# Substitutions in a nanobody against L-fucose mutarotase

The target is bacterial L-fucose mutarotase.

Target sequence: MLKGIPSLLSPELLKIMMEMGHGDELVLGDGNFPAASCAQRLIRLDGHGVPEILDAILSLFPLDTYVDAPVAVMQVADSDPTVPVIWDEYRRIIAKHQPAKIQEIERFAFYDRARKSYAIIATGETALYANIILKKGVVKE

Starting nanobody, numbered sequentially rather than by an antibody scheme: QVQLQESGGGLVQAGGSLRLSCAASGSISSTDFMGWYRQAPGKQREFVAISDSEVAAYAGSVKGRFTISRDNAKNTVYLQMNSLEPEDTAVYYCNVSIKRKYYWGQGTQVTVSA

A model of the two together, with the target as the first chain:
């Protein structure tokens, strides 16, 4: 453990986050997300929900300011009545660390971006439509 | 266990303003989320605004025009809606999230005429 580093952030996850460059993407997959089949680099945090992982990550991870929406979630299909209220937790967490626009991406396009991402975190999140993509920005002094 | 009552909806001309209120009964912590969603006919319910004790967040389509505020002593959340457009016409729902249990109001109609 290190001073100033959330204990949830393992050495493996910290290494990945440090290796990522400007524009690289990190995906947090809910419990149903095909993380293992999509990931170029897979990190498992199965014992944790997405909001607590997101909060820990965003305490260190800069979001990209060179794009309109550096955060993405998976759009709910027109025929699906689900209202993904878990996104309210994401909105609060993002607003706390670094206000940023959240875009919604169609399911197949979301999978395509996830397969191109630098890494995917497999989580134990049970909420539906809880997947989230973060685009890394730059650290400014 | 939490009951929500919206008020303040109505008919208004484009460019006008309305203020929605939602009073909550039951135990709500200052760290619980209170917010607003809306649903236009034939569309899915969509996020409008959310607040807790420290932060507020808005949908891009309403940012700069709508303001969410809370009175924690009264367990009440408000939505000040300025520069209203016909596209803002919808039923507005109050929402509270407590430990990932979600409570909804009955909704209040907002109609913005051209």
């Amino acid at each position: 453990m290190l001073k100033g580093i959330p204990s949830l952030l393992s050495p493996e996850l910290l290494k990945i986050m440090m290796e990522m460059g400007h524009g690289d993407e990190l995906v947090l997959g809910d419990g149903n997300f095909p993380a293992a089949s999509c990931a170029q680099r897979l990190i498992r945090l199965d014992g944790h929900g997405v909001p607590e992982i997101l909060d820990a990550i965003l305490s260190l991870f800069p979001l990209d300011t060179y794009v309109d929406a550096p955060v993405a979630v998976m759009q709910v299909a027109d025929s699906d009545p689900t209202v993904p209220v878990i996104w309210d937790e994401y909105r609060r967490i993002i607003a706390k660390h670094q206000p940023a626009k959240i875009q919604e991406i169609e399911r197949f396009a979301f999978y395509d971006r996830a397969r191109k991402s630098y890494a995917i975190i497999a989580t134990g999140e049970t909420a539906l439509y809880a997947n989230i993509i973060l685009k890394k920005g730059v650290v400014k002094e | 266990q939490v009951q929500l009552q919206e008020s303040g909806g109505g008919l208004v001309q484009a460019g006008g303003s309305l203020r929605l209120s939602c009073a909550a009964s039951g135990s709500i912590s200052s760290t619980d989320f209170m917010g607003w969603y809306r649903q236009a006919p034939g569309k899915q319910r969509e996020f409008v605004a959310i607040s807790d004790s420290e932060v507020a967040a808005y949908a891009g389509s309403v940012k700069g025009r709508f303001t969410i505020s809370r009175d924690n002593a009264k367990n009440t959340v408000y939505l000040q809606m300025n520069s209203l457009e016909p596209e803002d016409t919808a039923v507005y729902y109050c929402n509270v999230s407590i430990k990932r249990k979600y409570y909804w109001g009955q909704g209040t109609q907002v109609t913005v005429s051209a």

Every structure and binding outcome here comes from prediction, not measurement.

## Candidate 1: V55F

The binder with V55F is predicted to be a far stronger hit than the starting design. In CDR2, Val55 rests against the target's helical residues Arg92, Ala95 and Lys96, whereas Phe55 covers Arg91, Arg92 and Ala95. The broad ring probably suits the surface formed by the alanine and the arginines' hydrocarbon stems.

Elsewhere, binder Tyr102 gains contact with target Val83, and binder Asp52 stops packing against target Arg92. V55F is carried forward as the baseline.

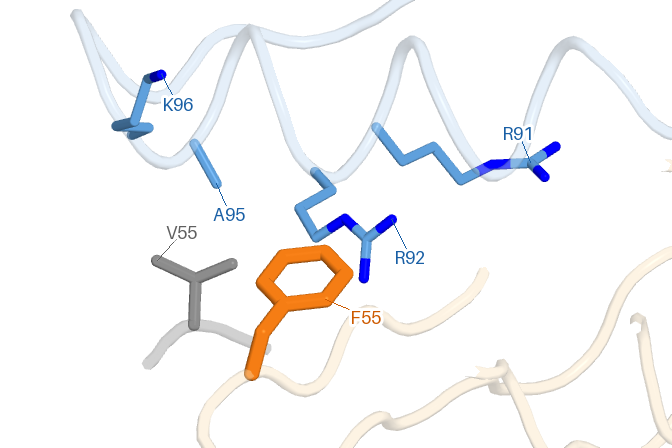
V55F, with the old side chain in gray, the new one in orange, and target Arg91, Arg92, Ala95 and Lys96 in blue. Each close-up shows one of several predicted models, with close polar atoms joined by dashes; the text counts only contacts that most of the models share.

## Candidate 2: F33Y

Should the binder carry F33Y, its predicted affinity falls far below the baseline's. Phe33, in CDR1, lies across target Asp88, Glu89 and Arg92, but Tyr33 keeps only Arg92. Binder Tyr102 also trades its hydrogen bond to target Asp88 for one to Glu89 and leaves Val83. The added hydroxyl may keep the ring from seating properly, and Phe33 stays.

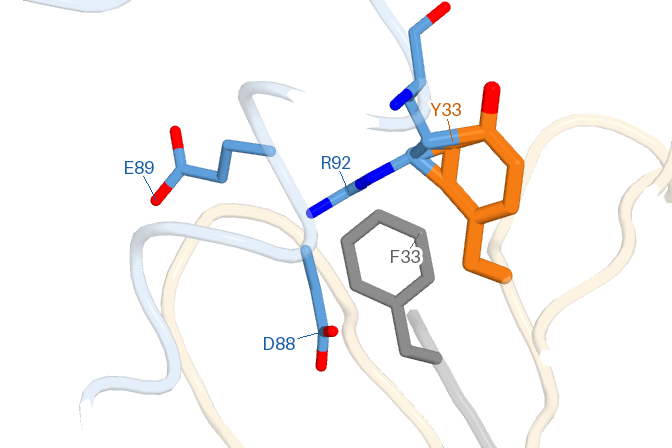
F33Y beside target Asp88, Glu89 and Arg92.

## Candidate 3: F33W

Let's talk about F33W. It hurts predicted binding relative to the baseline. Trp33 holds on to target Asp88 and Arg92 but misses Glu89, which suggests that the larger ring fits less well. Binder Tyr37 and Trp104 gain packing against target Asp88 and Val85 respectively, while binder Tyr102 loses Val83. The substitution is dropped.

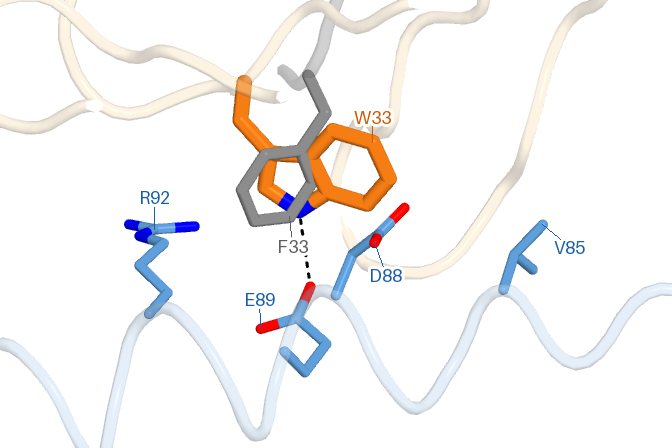
F33W with target Val85, Asp88, Glu89 and Arg92.

## Candidate 4: F55I

With F55I, the binder is predicted to hold the target far less tightly than the baseline does. Ile55 still meets target Arg92 and Ala95 but no longer reaches Arg91. Binder Asp52 and Trp104 pick up packing, while binder Tyr102 loses target Val83 and Asp88. Hydrophobicity alone seems insufficient at position 55, and phenylalanine is kept.

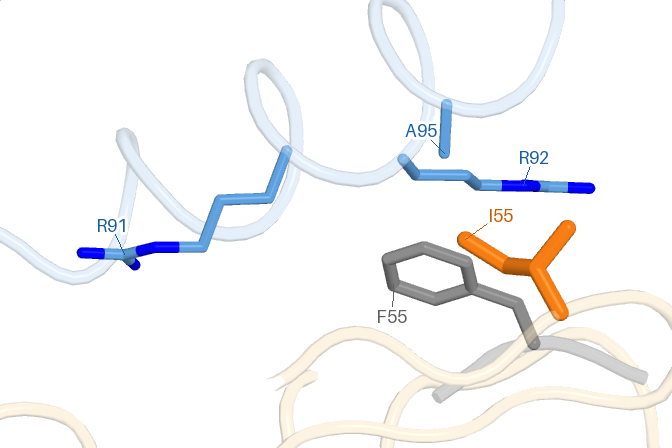
F55I beside target Arg91, Arg92 and Ala95.

## Candidate 5: F55Y

The binder with F55Y is a far weaker predicted hit than the baseline. Tyr55 touches target Ala95 and Lys96, giving up Arg91 and Arg92, although binder Asp52 regains Arg92. An aromatic ring is apparently not enough either, perhaps because the hydroxyl displaces it from the arginines. The baseline stands.

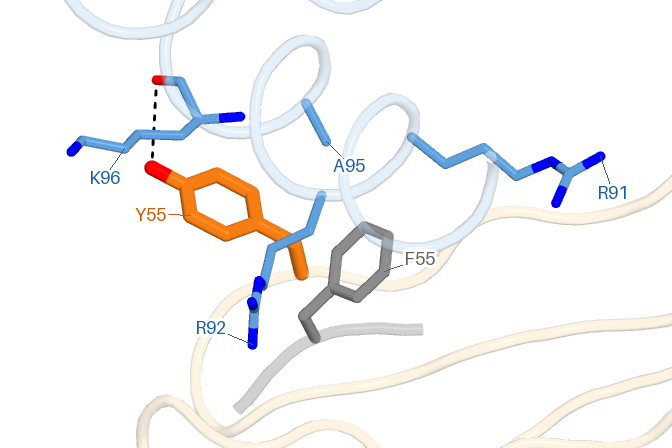
F55Y with target Arg91, Arg92, Ala95 and Lys96.

## Candidate 6: F55Q

Should the binder carry F55Q, its affinity is expected to drop steeply from the baseline. The complex cannot be modelled with confidence, so there are no new contacts to compare. A flexible, polar glutamine is plausibly a poor replacement for a ring spanning target Arg91, Arg92 and Ala95. Phe55 remains.

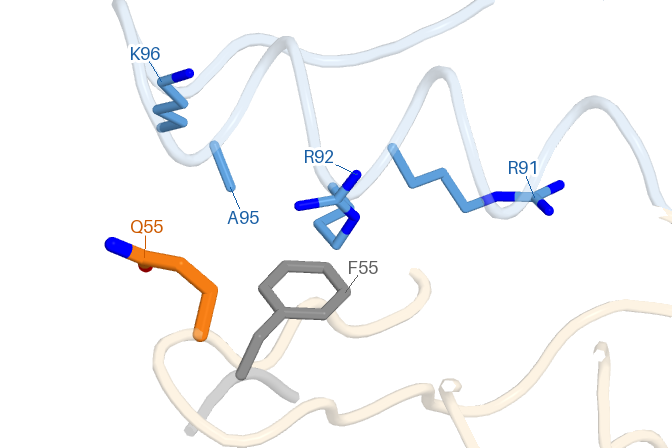
F55Q near target Arg91, Arg92, Ala95 and Lys96.

## Candidate 7: Y102L

Consider Y102L, in CDR3. It greatly hurts computed binding against the baseline. Tyr102 lies against target Val83 and Val85 and hydrogen-bonds to Asp88, while Leu102 retains only Val85. Binder Thr31 also loses its backbone hydrogen bond to target Arg92, and binder Ile50 leaves target Arg91. Leucine probably lacks the reach and polar tip for this mixed surface, and it is not kept.

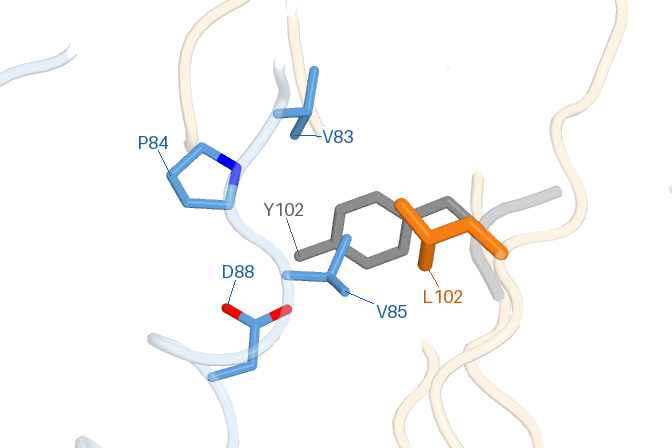
Y102L beside target Val83, Pro84, Val85 and Asp88.

## Candidate 8: S97D

With S97D, the modelled binder grips far less tightly than the baseline. Ser97, in CDR3, only grazes target Val85, but Asp97 puts a negative charge close to target Glu89, making repulsion a likely cause. Binder Trp104 gains target Val85, while binder Ile50 loses Arg91 and binder Tyr102 loses Val83 and Asp88. Serine stays.

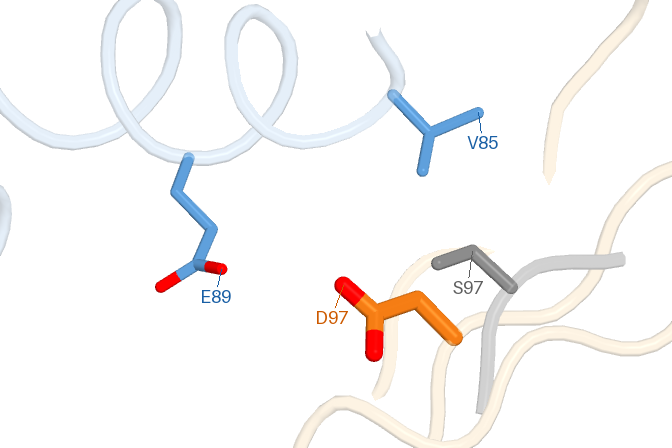
S97D with target Val85 and Glu89.

## Candidate 9: Y102D

The binder with Y102D comes out as a far weaker predicted hit than the baseline. No reliable bound arrangement emerges. Aspartate removes the ring that covers target Val83 and Val85 and could bring a like charge toward Asp88, either of which might explain the result. Tyr102 is retained.

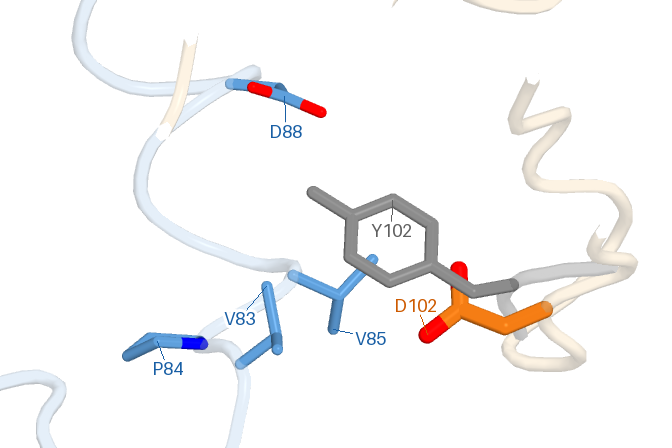
Y102D laid onto the baseline's pose, with target Val83, Pro84, Val85 and Asp88.

## Candidate 10: R100I

Should the binder carry R100I, its computed affinity falls sharply from the baseline. Arg100, in CDR3, forms salt bridges with target Glu89 and Glu125. With isoleucine, the nanobody's placement becomes uncertain, presumably because an uncharged side chain cannot pair with this acidic patch. Arginine stays.

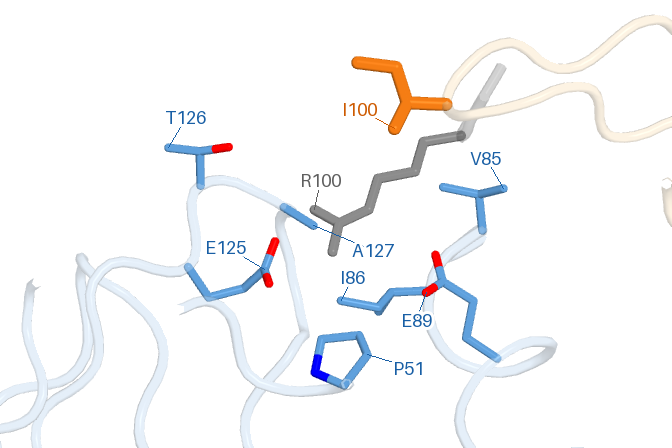
R100I laid onto the baseline's pose, among target residues including Val85, Ile86, Glu89 and Glu125.

## Candidate 11: F33S

Let's turn to F33S. It severely hurts predicted binding compared with the baseline. Where Phe33 covers target Asp88, Glu89 and Arg92, Ser33 makes no consistent contact, so it is probably too small to fill the space. Binder Thr31, Ile50 and Tyr102 also lose contacts, though binder Trp104 gains target Val85. The baseline is unchanged.

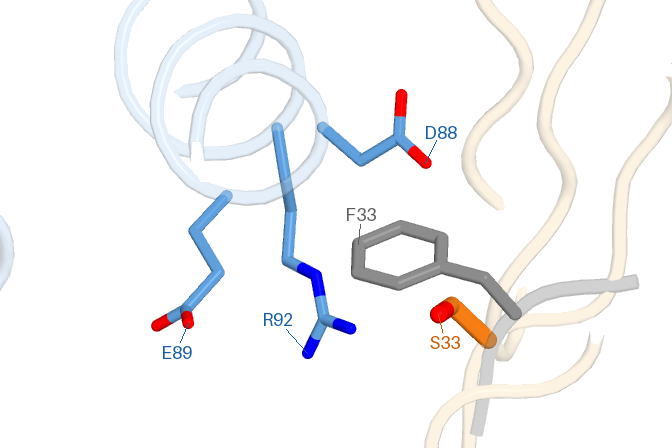
F33S near target Asp88, Glu89 and Arg92.

## Candidate 12: F55L

With F55L, the binder is expected to bind far less tightly than the baseline. Leu55 touches only target Arg92, losing Arg91 and Ala95. Like valine, isoleucine and tyrosine, it misses Arg91, which supports the inference that phenylalanine's particular fit along this helix matters. Phe55 is kept.

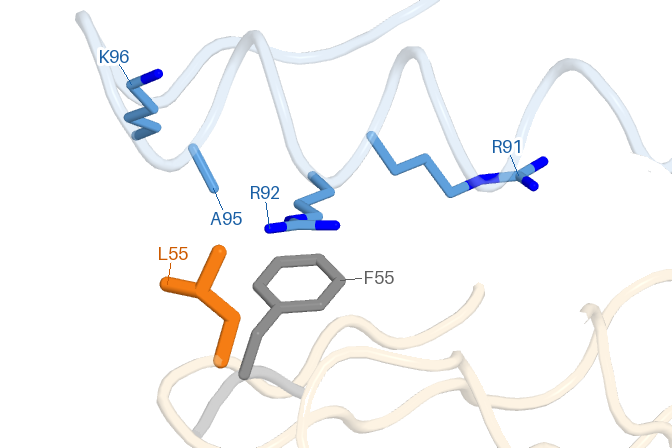
F55L beside target Arg91, Arg92, Ala95 and Lys96.

## Candidate 13: I50K

The binder with I50K is predicted to be a far weaker hit than the baseline. Ile50, in CDR2, sits against target Asp88 and Arg91, and the lysine variant yields no trustworthy complex. Although lysine could in principle pair with Asp88, burying a positive charge beside Arg91 may cost more than that pairing returns. Isoleucine remains.

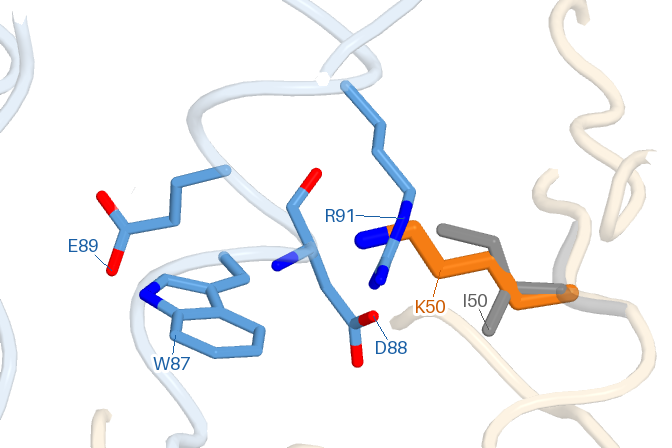
I50K laid onto the baseline's pose, with target Trp87, Asp88, Glu89 and Arg91.

## Candidate 14: T31I

Should the binder carry T31I, its predicted affinity rises above the baseline's. Thr31, in CDR1, makes a backbone hydrogen bond to target Arg92, whereas Ile31 has no persistent target contact. Binder Trp104 gains packing against target Val85, but binder Ile50 loses Arg91, and binder Tyr102 loses Val83 and its bond to Asp88.

These contacts do not explain the gain, since the same shifts elsewhere accompany S97D. T31I joins V55F in the new baseline.

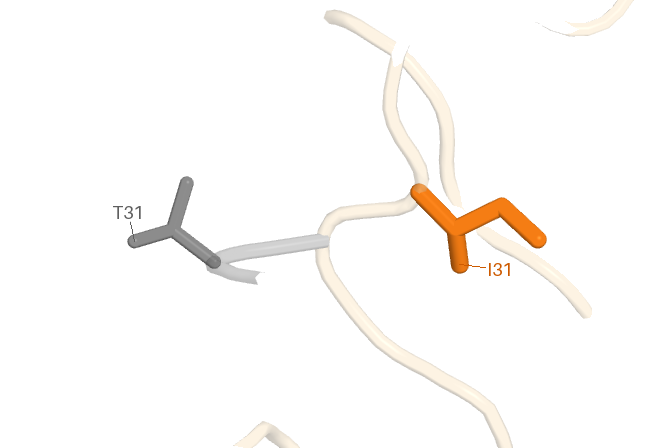
T31I, with the old binder laid onto the new pose and no target residue close enough to draw.

## Candidate 15: F33Y

Let's talk about F33Y, now with Ile31 in place. It hurts predicted binding relative to the new baseline. This time Tyr33 keeps target Asp88 and Glu89 but loses Arg92. In either setting tyrosine covers only part of phenylalanine's footprint, again suggesting that the hydroxyl is hard to accommodate. Phe33 stays.

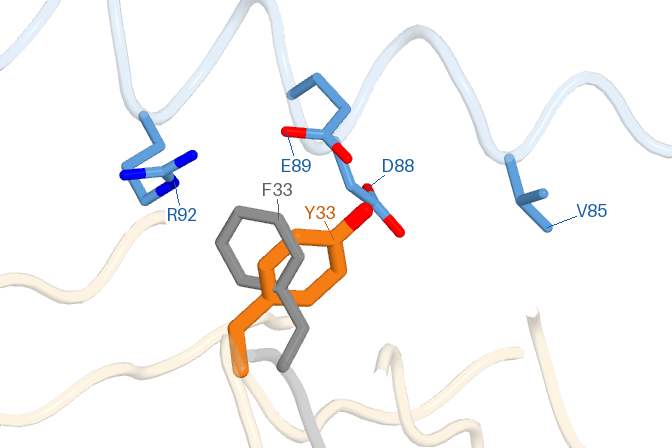
F33Y with target Val85, Asp88, Glu89 and Arg92.

## The resulting design: T31I+V55F

The best design carries T31I+V55F. It is predicted to bind far better than the starting nanobody, and its interface is modelled with confidence.

Final sequence: QVQLQESGGGLVQAGGSLRLSCAASGSISSIDFMGWYRQAPGKQREFVAISDSEFAAYAGSVKGRFTISRDNAKNTVYLQMNSLEPEDTAVYYCNVSIKRKYYWGQGTQVTVSA

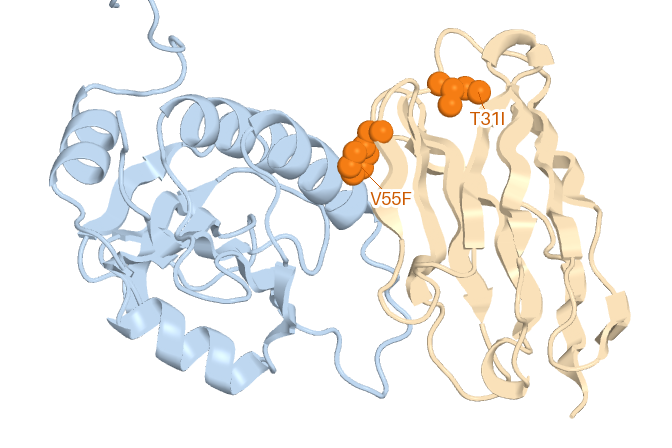
The whole final complex, with the target in pale blue, the binder in pale orange and the T31I+V55F side chains as orange spheres.

## What this target wants from a binder

Along the target helix from Val85 to Ala95, the predictions favor well-fitted nonpolar side chains, even though much of that surface is charged. Binder Phe55 covers target Arg91, Arg92 and Ala95, and binder Phe33 covers Asp88, Glu89 and Arg92. Phenylalanine beats every alternative tried at either position. Nearby, binder Ile50 rests against target Asp88. Isoleucine is also favored over threonine at binder position 31, for reasons the contacts leave open.

In CDR3, the predictions favor a positive charge at position 100, where arginine pairs with target Glu125 in the final design, and tyrosine at 102, against target Val85. The tyrosine's hydrogen bond to Asp88 appears dispensable, as the best design lacks it.

The binder's framework contributes too, though no substitution tests it. Gln44 hydrogen-bonds to the target's loop backbone at Ala77, Asp78 and Asp80. Binder Tyr37, Arg45 and Trp104 gather around target Val83, with Tyr37 also bonding to Asp88 and Trp104 reaching Val85. Binder Phe47 meets target Arg91.

The predictions disfavor adding a hydroxyl to either phenylalanine, enlarging the ring at 33, or removing the ring at 33, 55 or 102. They also argue against aspartate at 97 or 102, lysine at 50, and trading the charge at 100 for a hydrophobic side chain.